Target, a RidA family protein from unclassified Chloroflexota: MITRQESRHVITGHESKLDGKPAYSSAVVAGGTIYLAGATSGRDAAGNVVGRGDIEAQTIAVFESLKSTLAATHATFADLTKITVLATKLEYRAKIGEVRSRYIPQPPPASTFMVVSSLADPEFLVEIEGIAVVSAKA

Starting binder, an antibody Fv: VH: QVQLVQSGAEVKKPGSSVKVSCKASGGSFSKYAISWVRQAPGQGLEWMGGILPIEDDTNYAQKFQGRVTITADESTSTAYMELSSLRSEDTAVYYCARSREPYSRNRLFAIWGQGTMVTVSS VL: DIQMTQSPSTLSASVGDRVTITCRASQSIGFLLAWYQQKPGKAPKLLIYKASNLESGVPSRFSGSGSGTEFTLTISSLQPDDFATYYCQQALTDPVTFGGGTKVEIK

In silico complex, binder last:
């Protein structure tokens, strides 16, 4: 017997908006799999990029955002199976790695790192997306 | 040893301006962010803004926006903070502080100037 | 703005005492927290960066812990040189904000 899996959309309130509505979901849960939208450091109340010019601060803000989104799906960083790290410069890799080692426990997820020419705002230095999997009976 | 040496104490009248200098010696200047932090008598610490000289990139606390100007002169390794339209509540010690890491707007202040007392009185 | 709340505001202690100072952020700052020591008439001095890293030249009796919103500074055995005011500071977002300070006084 094949059972249809029900997807769940997570809206945290921090997503960018289109016509006053969220432009995307921060996560989608389907069949025990959690698809995490790419997180950036975000913006403060004045609209300024959080951690502007500071790769360590931005990476911490990214992981704090992912932590909150995972918690809303009843998951933790231990449930990650894949991450993709987008950075705007190669020299950021070492600092990003230092920060992620403080958030992601052993054993680590599968990982891709790549350098891109820009993210959605040129002042965003890093964006991280991921996939987590939890037990169906969890 | 890297040191930050600030200009001397100033007594100012309300409505005037003050410009405090912060000269870096014994190390690199342009690659490190310089912030300005003030402390009113008997009070805590309040960040005013900062500059990353190599990028000529400034940011100001909203409270001081429009009254504060932070600049840097790479040729003399000197940062400046100018505060206009002075009031009695601007009486404070003004510190410059250097970030711990280069090439970053990092806000971990490893090196501090000695402070500059600015007294605003009629 | 991220508010930093320190407690206690004043602490009386004797040489040799274990001293604990707490700092709470109004929202998560991860581990981007610094501790400073300030003596009267002097500039602040960095003690701890990134919540738990001891700055070079700072005695090992100082330690920091915490992450997210709750942080502590501990002095394992208070020395005469440690009577000062201590400030926490978040470094995650602008404006940079400091705690209100904790004055450690001789009992």
């Amino acid at each position: 017997m094949i059972t249809r899996q029900e997807s769940r959309h997570v809206i945290t309130g921090h997503e960018s908006k289109l016509d006053g509505k969220p432009a995307y979901s921060s996560a989608v849960v389907a069949g025990g799999t959690i698809y995490l939208a790419g997180a950036t450091s975000g913006r403060d109340a004045a609209g300024n990029v959080v951690g502007r010019g500071d790769i360590e601060a931005q990476t911490i803000a990214v992981f704090e955002s992912l932590k909150s989104t995972l918690a809303a799906t009843h998951a933790t960083f231990a449930d990650l199976t894949k991450i993709t790290v987008l950075a705007t410069k190669l020299e950021y890799r070492a600092k990003i790695g230092e920060v992620r080692s403080r958030y992601i426990p052993q054993p680590p997820p599968a990982s891709t790192f790549m350098v891109v020419s820009s993210l959605a705002d040129p002042e965003f230095l890093v964006e991280i997306e991921g996939i987590a999997v939890v037990s169906a009976k969890a | 040893q890297v040191q930050l040496v600030q200009s001397g104490a100033e007594v100012k009248k309300p409505g005037s301006s003050v410009k405090v200098s912060c000269k870096a010696s014994g190390g690199s200047f342009s690659k490190y962010a310089i912030s300005w932090v003030r402390q009113a008598p008997g009070q805590g610490l309040e960040w005013m803004g900062g500059i990353l000289p190599i990028e000529d990139d400034t940011n100001y606390a909203q409270k001081f926006q429009g009254r504060v100007t932070i600049t840097a002169d790479e040729s003399t390794s000197t940062a400046y903070m100018e505060l206009s339209s002075l009031r009695s509540e601007d009486t404070a010690v003004y510190y410059c502080a250097r970030s711990r890491e280069p090439y970053s707007r990092n806000r971990l202040f490893a090196i501090w100037g000695q402070g500059t007392m600015v007294t605003v009185s009629s | 703005d991220i508010q930093m709340t320190q407690s206690p505001s004043t602490l009386s202690a004797s040489v040799g005492d274990r001293v604990t100072i707490t700092c709470r952020a109004s929202q998560s700052i991860g581990f981007l927290l610094a501790w400073y020591q300030q003596k009267p008439g002097k500039a602040p001095k960095l003690l701890i960066y990134k919540a738990s890293n001891l700055e070079s030249g700072v005695p090992s009796r100082f330690s920091g812990s915490g992450s997210g919103t709750e942080f502590t500074l501990t002095i394992s055995s208070l020395q005469p040189d440690d009577f000062a005011t201590y400030y926490c500071q978040q470094a995650l977002t602008d404006p940079v904000t400091f705690g209100g300070g904790t004055k450690v006084e001789i009992k």

Binder residues carry H: or L: for the heavy or light chain, and unprefixed residues belong to the target. Numbering runs sequentially along each chain. All structures and binding outcomes here come from computation, and none has been measured.

The site combines a loop, Val49 to Asp54, with helices bearing Ala57, Ile60 and Tyr103 among charged residues. At the start, L:Phe31, L:Leu32 and L:Leu92 gather around Ile60, and L:Ser28 hydrogen-bonds to Glu64. Salt bridges join H:Asp57 to Arg52, H:Glu101 to Lys95 and L:Lys50 to Glu56. Each design is built on and compared with the best so far, called the baseline.

## Design 1: Three loops at once

What happens with H:N59D + L:F31A + L:L92M? Predicted affinity is far lower, and the baseline stays.

L:Phe31 lies against Ile60, Val99, Arg102 and Tyr103, L:Leu92 covers Ala57 and Ile60, and H:Asn59 only grazes Arg52. The variant cannot be placed reliably, so its contacts are unknown. Alanine would leave much of the ring's patch uncovered, a plausible cost, but the three swaps cannot be separated.

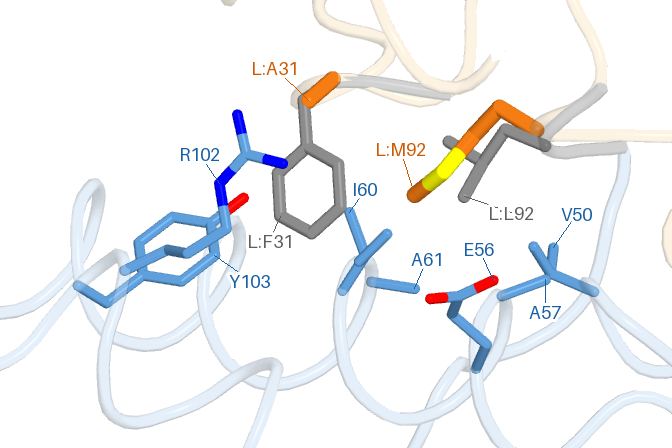
L:L92M and L:F31A are overlaid on the baseline pose near Ala57, Ile60, Arg102 and Tyr103, with old side chains gray, new ones orange and target residues blue. These views use one predicted model apiece and draw its polar contacts as dashes; the text goes by what most predictions agree on, which may be fewer bonds.

## Design 2: A methyl group

How much does L:G30A matter? This design ranks far lower and is set aside.

Alanine brushes Ile60, Glu64 and Tyr103, just as glycine does. Elsewhere H:Arg107 engages the target loop, while the H:Glu101 bridge to Lys95, the L:Ser28 bond to Glu64 and the L:Phe31 contact with Val99 disappear. The binder may have shifted, but the local contacts do not explain the drop.

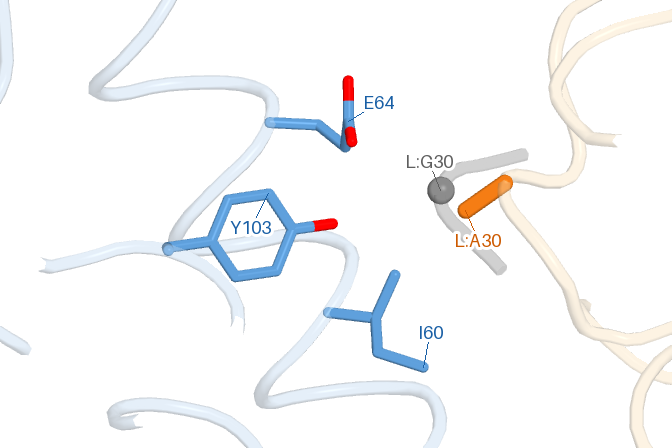
L:G30A is shown beside Ile60, Glu64 and Tyr103.

## Design 3: Three light-chain swaps

How does L:G30N + L:F31I + L:T93S fare? It is expected to be a much weaker binder, so the baseline holds.

L:Asn30 settles against Ile60, but L:Ile31 keeps no lasting contact with the target, and L:Ser93 only skims Val50, where threonine sits snugly. The bridge to Lys95 also goes, although H:Arg107 gains one to Asp54. Lost nonpolar contact may outweigh the gains.

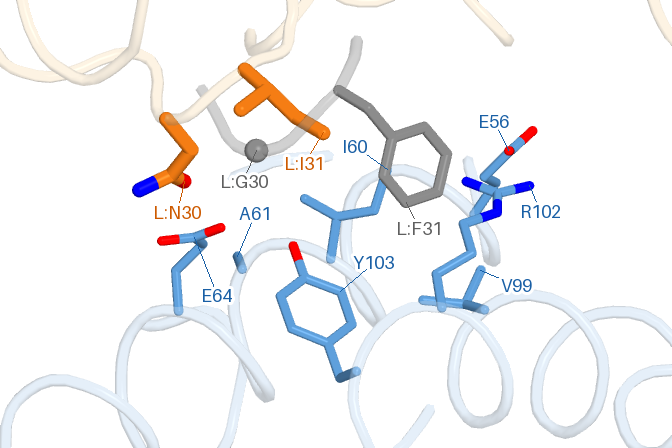
L:F31I and L:G30N appear with target residues including Ile60, Glu64, Arg102 and Tyr103.

## Design 4: A charge near Glu64

What does L:G30K do? The swap is computed to be strongly unfavorable and is dropped.

Glycine sits at the fringe of Ile60, Glu64 and Tyr103. Lysine could in principle pair with Glu64, but no dependable model of the complex emerges. Its charge may be poorly accommodated so near Ile60.

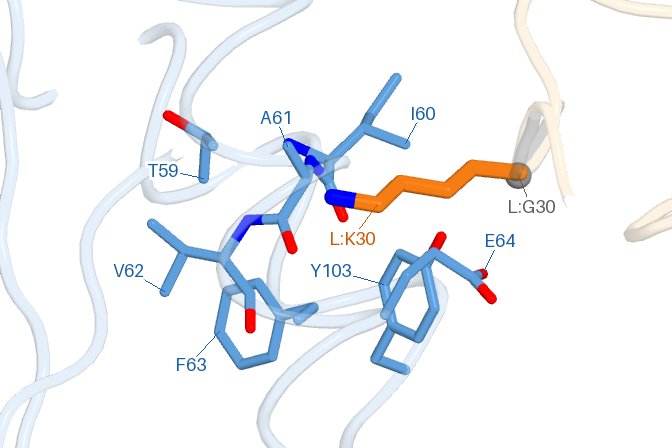
L:G30K is overlaid on the baseline pose near Ile60, Glu64 and Tyr103.

## Design 5: Hydroxyl to amide

What follows from L:S28N? Predicted affinity is far higher, and this design becomes the baseline.

L:Asn28 keeps serine's hydrogen bond to Glu64 and also rests against that residue. Meanwhile H:Ser104 bonds to Asp54, and H:Arg107 meets Gly51 and bonds to the Arg52 backbone. The bridge to Lys95 is lost, as are the contacts of L:Phe31 with Val99 and L:Leu92 with Ile60. The longer amide may fit Glu64 better, though the benefit could also come through those wider adjustments.

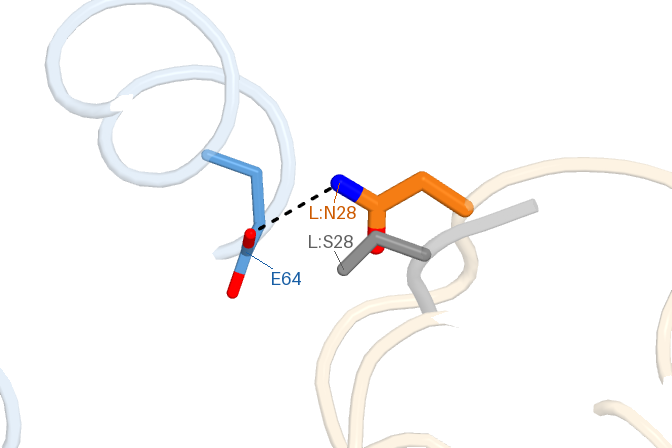
L:S28N is shown with Glu64.

## Design 6: A hydroxyl on the ring

Does L:F31Y change anything? It is predicted to be roughly neutral, and the baseline keeps phenylalanine.

Tyrosine preserves the ring's contacts with Ile60, Arg102 and Tyr103 and adds a hydrogen bond to Arg102, while H:Ser104 loses its bond to Asp54. These changes may cancel. A new hydrogen bond can also be worth little when it replaces bonds to water.

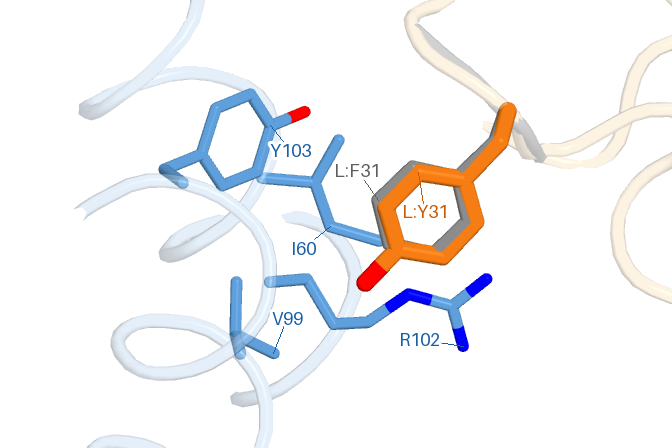
L:F31Y is drawn among Ile60, Val99, Arg102 and Tyr103.

## Design 7: Two light-chain loops

Where does L:I29V + L:F31I + L:N53Y land? It ranks far lower than the baseline and is discarded.

Beforehand, L:Ile29 has only glancing contact with Ile60, as does L:Asn53 with Arg102, whereas L:Phe31 is well engaged. The variant's placement is uncertain. Removal of the ring, shared with designs 1 and 3, is a reasonable suspect, though other swaps accompany it each time.

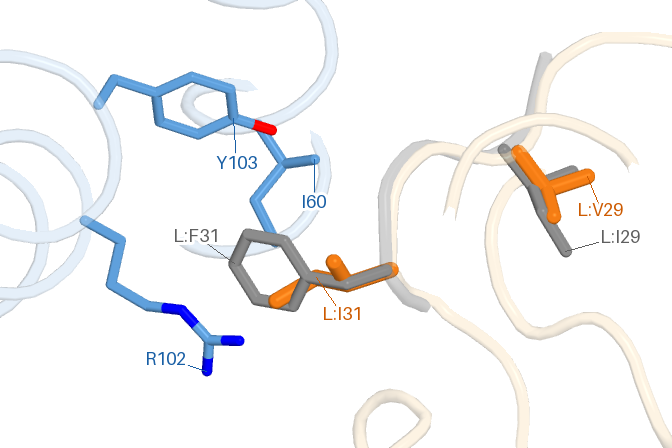
L:F31I and L:I29V are overlaid on the baseline pose beside Ile60, Arg102 and Tyr103.

## Design 8: Larger side chains

What comes of H:S104R + L:N28M + L:L92F? Together they are predicted to be strongly deleterious, and none is kept.

L:Met28 lies against Ala61 and Glu64 without asparagine's hydrogen bond. L:Phe92 extends leucine's coverage to Ile60 and Ala61, and H:Arg104 gives up serine's bond to Asp54. The bridge to Lys95 returns, but the H:Asp57 bridge to Arg52 and the H:Arg105 backbone bond to Gly53 vanish. Extra nonpolar contact seems a poor trade for these polar links.

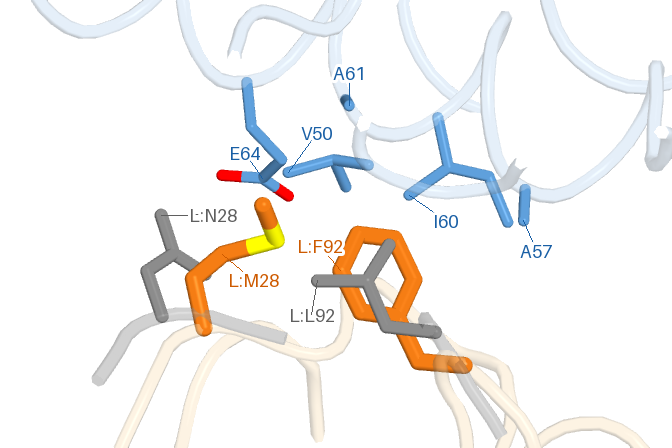
L:L92F and L:N28M appear with Val50, Ala57, Ile60, Ala61 and Glu64.

## Design 9: Polar exchanges

How does H:N59Q + L:N53D + L:T93N compare? Predicted affinity is about the same, leaving the baseline in place.

L:Asp53 turns a faint contact with Arg102 into a salt bridge. L:Asn93 retains threonine's contacts with Val50 and Gly51 and adds a hydrogen bond to Asp44, while H:Gln59 remains marginal at Arg52. Elsewhere H:Glu101 and H:Arg105 gain contacts, but H:Ser104 and H:Arg107 lose links to the target loop, so the changes may balance out.

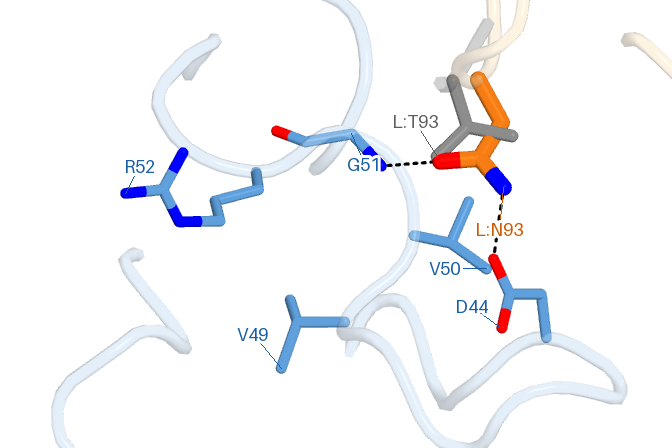
L:T93N is shown with Asp44 and the stretch from Val49 to Arg52.

## Design 10: Leucine to asparagine

What is the effect of L:L32N? A much weaker binder is expected, so leucine stays.

L:Leu32 nestles against Ala57 and Ile60, and the variant has no trustworthy pose. Asparagine is near leucine in size, but these nonpolar side chains offer its amide no hydrogen bonds, which probably makes it costly to bury.

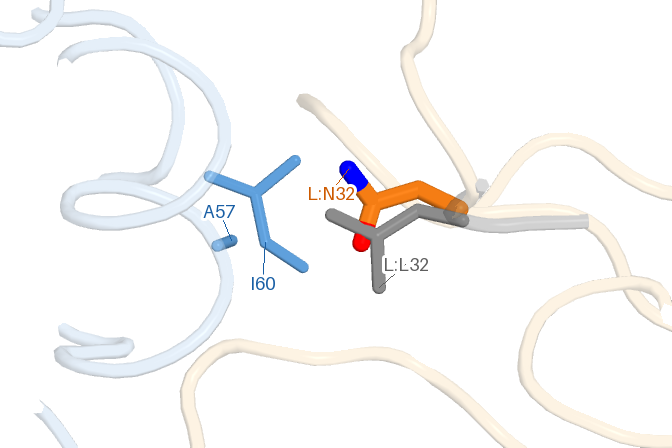
L:L32N is overlaid on the baseline pose next to Ala57 and Ile60.

## Design 11: Alanine to tyrosine

And what of L:A91Y? It is computed to be highly unfavorable and is not carried forward.

L:Ala91 makes only light contact with Ala57, but that need not mean there is spare room. Tyrosine may crowd the interface or the binder's own loops. With no reliable placement, the cause remains open.

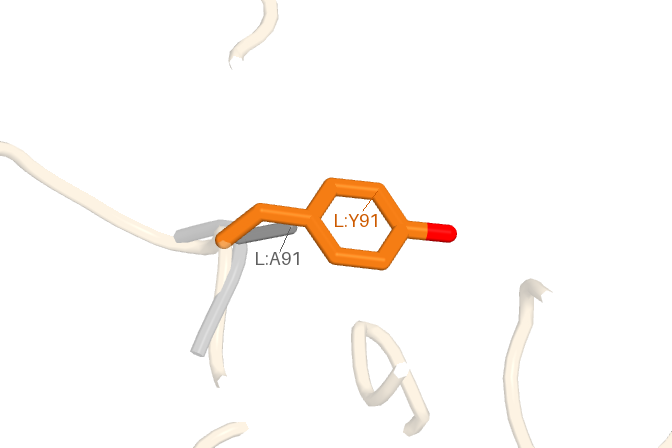
L:A91Y is shown with no target residue close enough to draw.

## Design 12: Ionizable side chains

How does H:R105K + L:F31H + L:A91E turn out? The design ranks far lower, and the baseline is unchanged.

In the baseline, H:Arg105 bonds to Gly53 through its backbone, which lysine could also do. Histidine puts a smaller, more polar ring where phenylalanine meets Ile60, and glutamate brings charge near Ala57. Either could disturb the nonpolar patch, but the variant's pose is too uncertain to tell.

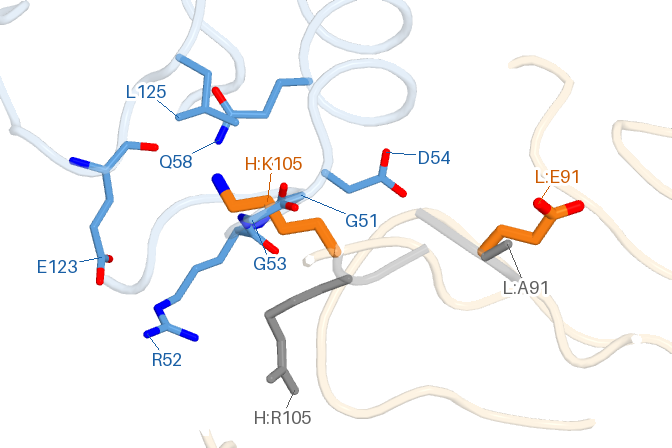
H:R105K and L:A91E are overlaid on the baseline pose with target residues including Arg52, Gly53, Asp54 and Gln58.

## Design 13: Rings and glycines

What results from H:Y103G + L:G30F + L:F31Y? Predicted affinity is higher, and all three swaps enter the baseline.

L:Phe30 spreads across Ile60, Ala61 and Glu64, a surface glycine hardly reaches. L:Tyr31 stays against Ile60 and Arg102 and hydrogen-bonds to the latter. H:Gly103 grazes Tyr92, replacing a tyrosine with no stable target contact. Salt bridges form from H:Glu55 to Lys89 and H:Glu101 to Lys95, while L:Asn28 lets go of Glu64 and H:Ser104 loses its hydrogen bond to Asp54.

Designs 2 to 4 might suggest that only glycine fits at L:30. Perhaps a broad ring buries enough surface to repay a rearrangement, while alanine, asparagine and lysine do not. Still, L:G30F and H:Y103G are never tested separately, and L:F31Y alone is predicted to be neutral, so the credit belongs to the combination.

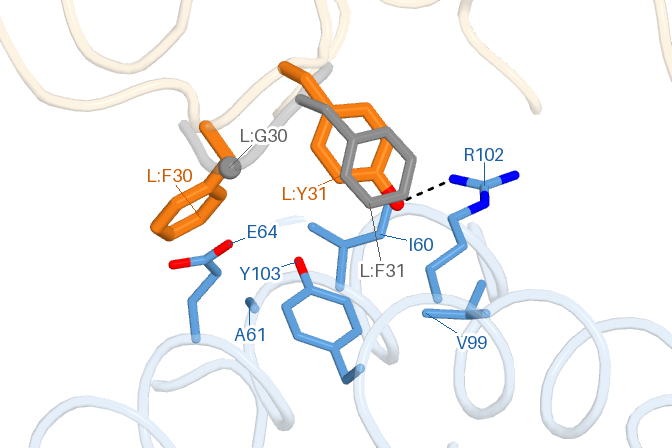
L:F31Y and L:G30F appear with Ile60, Ala61, Glu64, Val99, Arg102 and Tyr103.

## Design 14: Moving positive charges

What does H:S104R + H:R107Q + L:K50L bring? The set is predicted to be severely deleterious, and the baseline stands.

All three original residues face acidic groups. H:Ser104 sits against Asp54 and bonds to the Ile55 backbone, H:Arg107 pairs with Asp54, and L:Lys50 pairs with Glu56. The variant cannot be positioned with confidence. Removing those salt bridges plausibly costs more than is saved by ending the repulsion of L:Lys50 from Lys95 and Arg102.

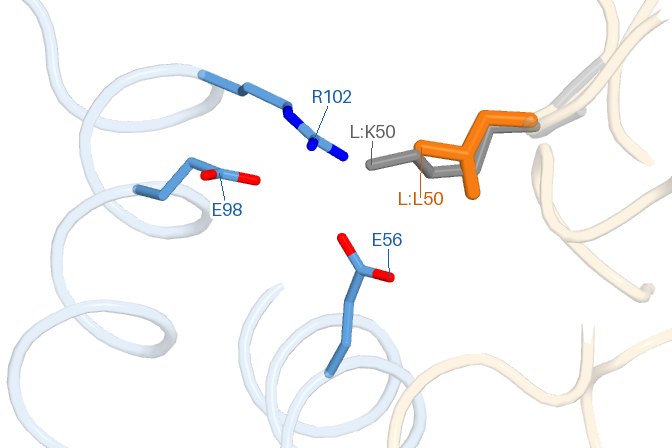
L:K50L is overlaid on the baseline pose near Glu56, Glu98 and Arg102.

## What this target wants

The best overall is design 13, which carries H:Y103G + L:S28N + L:G30F + L:F31Y. It ranks far higher than the start, and its interface is predicted with confidence.

Its sequence is: VH: QVQLVQSGAEVKKPGSSVKVSCKASGGSFSKYAISWVRQAPGQGLEWMGGILPIEDDTNYAQKFQGRVTITADESTSTAYMELSSLRSEDTAVYYCARSREPGSRNRLFAIWGQGTMVTVSS VL: DIQMTQSPSTLSASVGDRVTITCRASQNIFYLLAWYQQKPGKAPKLLIYKASNLESGVPSRFSGSGSGTEFTLTISSLQPDDFATYYCQQALTDPVTFGGGTKVEIK

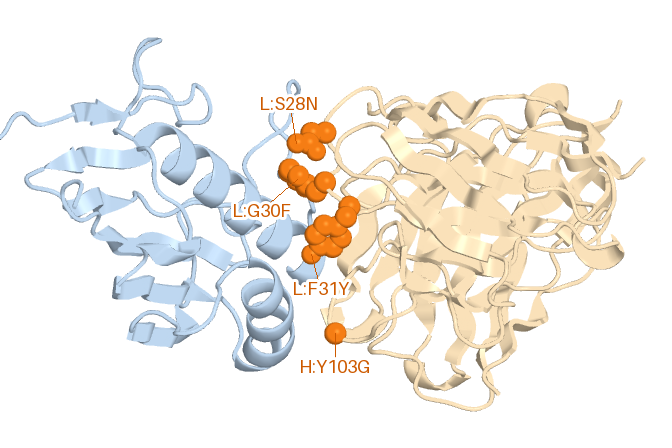
The final complex shows the target in pale blue and the binder in pale orange, with side chains that differ from the start as orange spheres.

The predictions favor nonpolar cover around Ala57 and Ile60: leucine at L:32, phenylalanine or tyrosine at L:31 and, within the final combination, phenylalanine at L:30. L:Leu92 and L:Thr93 extend that cover to Val50. Asparagine at L:28 gives the clearest predicted gain from a single swap, although its Glu64 contact does not persist in the final model.

Around this patch, the favored design matches the target's charges. Acidic H:Glu55, H:Asp57 and H:Glu101 meet Lys89, Arg52 and Lys95, while basic H:Arg107 and L:Lys50 meet Asp54 and Glu56. H:Ser104, H:Arg105, H:Arg107 and L:Thr93 hydrogen-bond to the target's backbone.

Single swaps argue against alanine or lysine at L:30, asparagine at L:32 and tyrosine at L:91. Combined swaps warn, less directly, against alanine, isoleucine or histidine at L:31, arginine at H:104, and removing the basic partners of Asp54 and Glu56. The predictions reward the fit of the whole interface, so weigh each added contact against those lost elsewhere.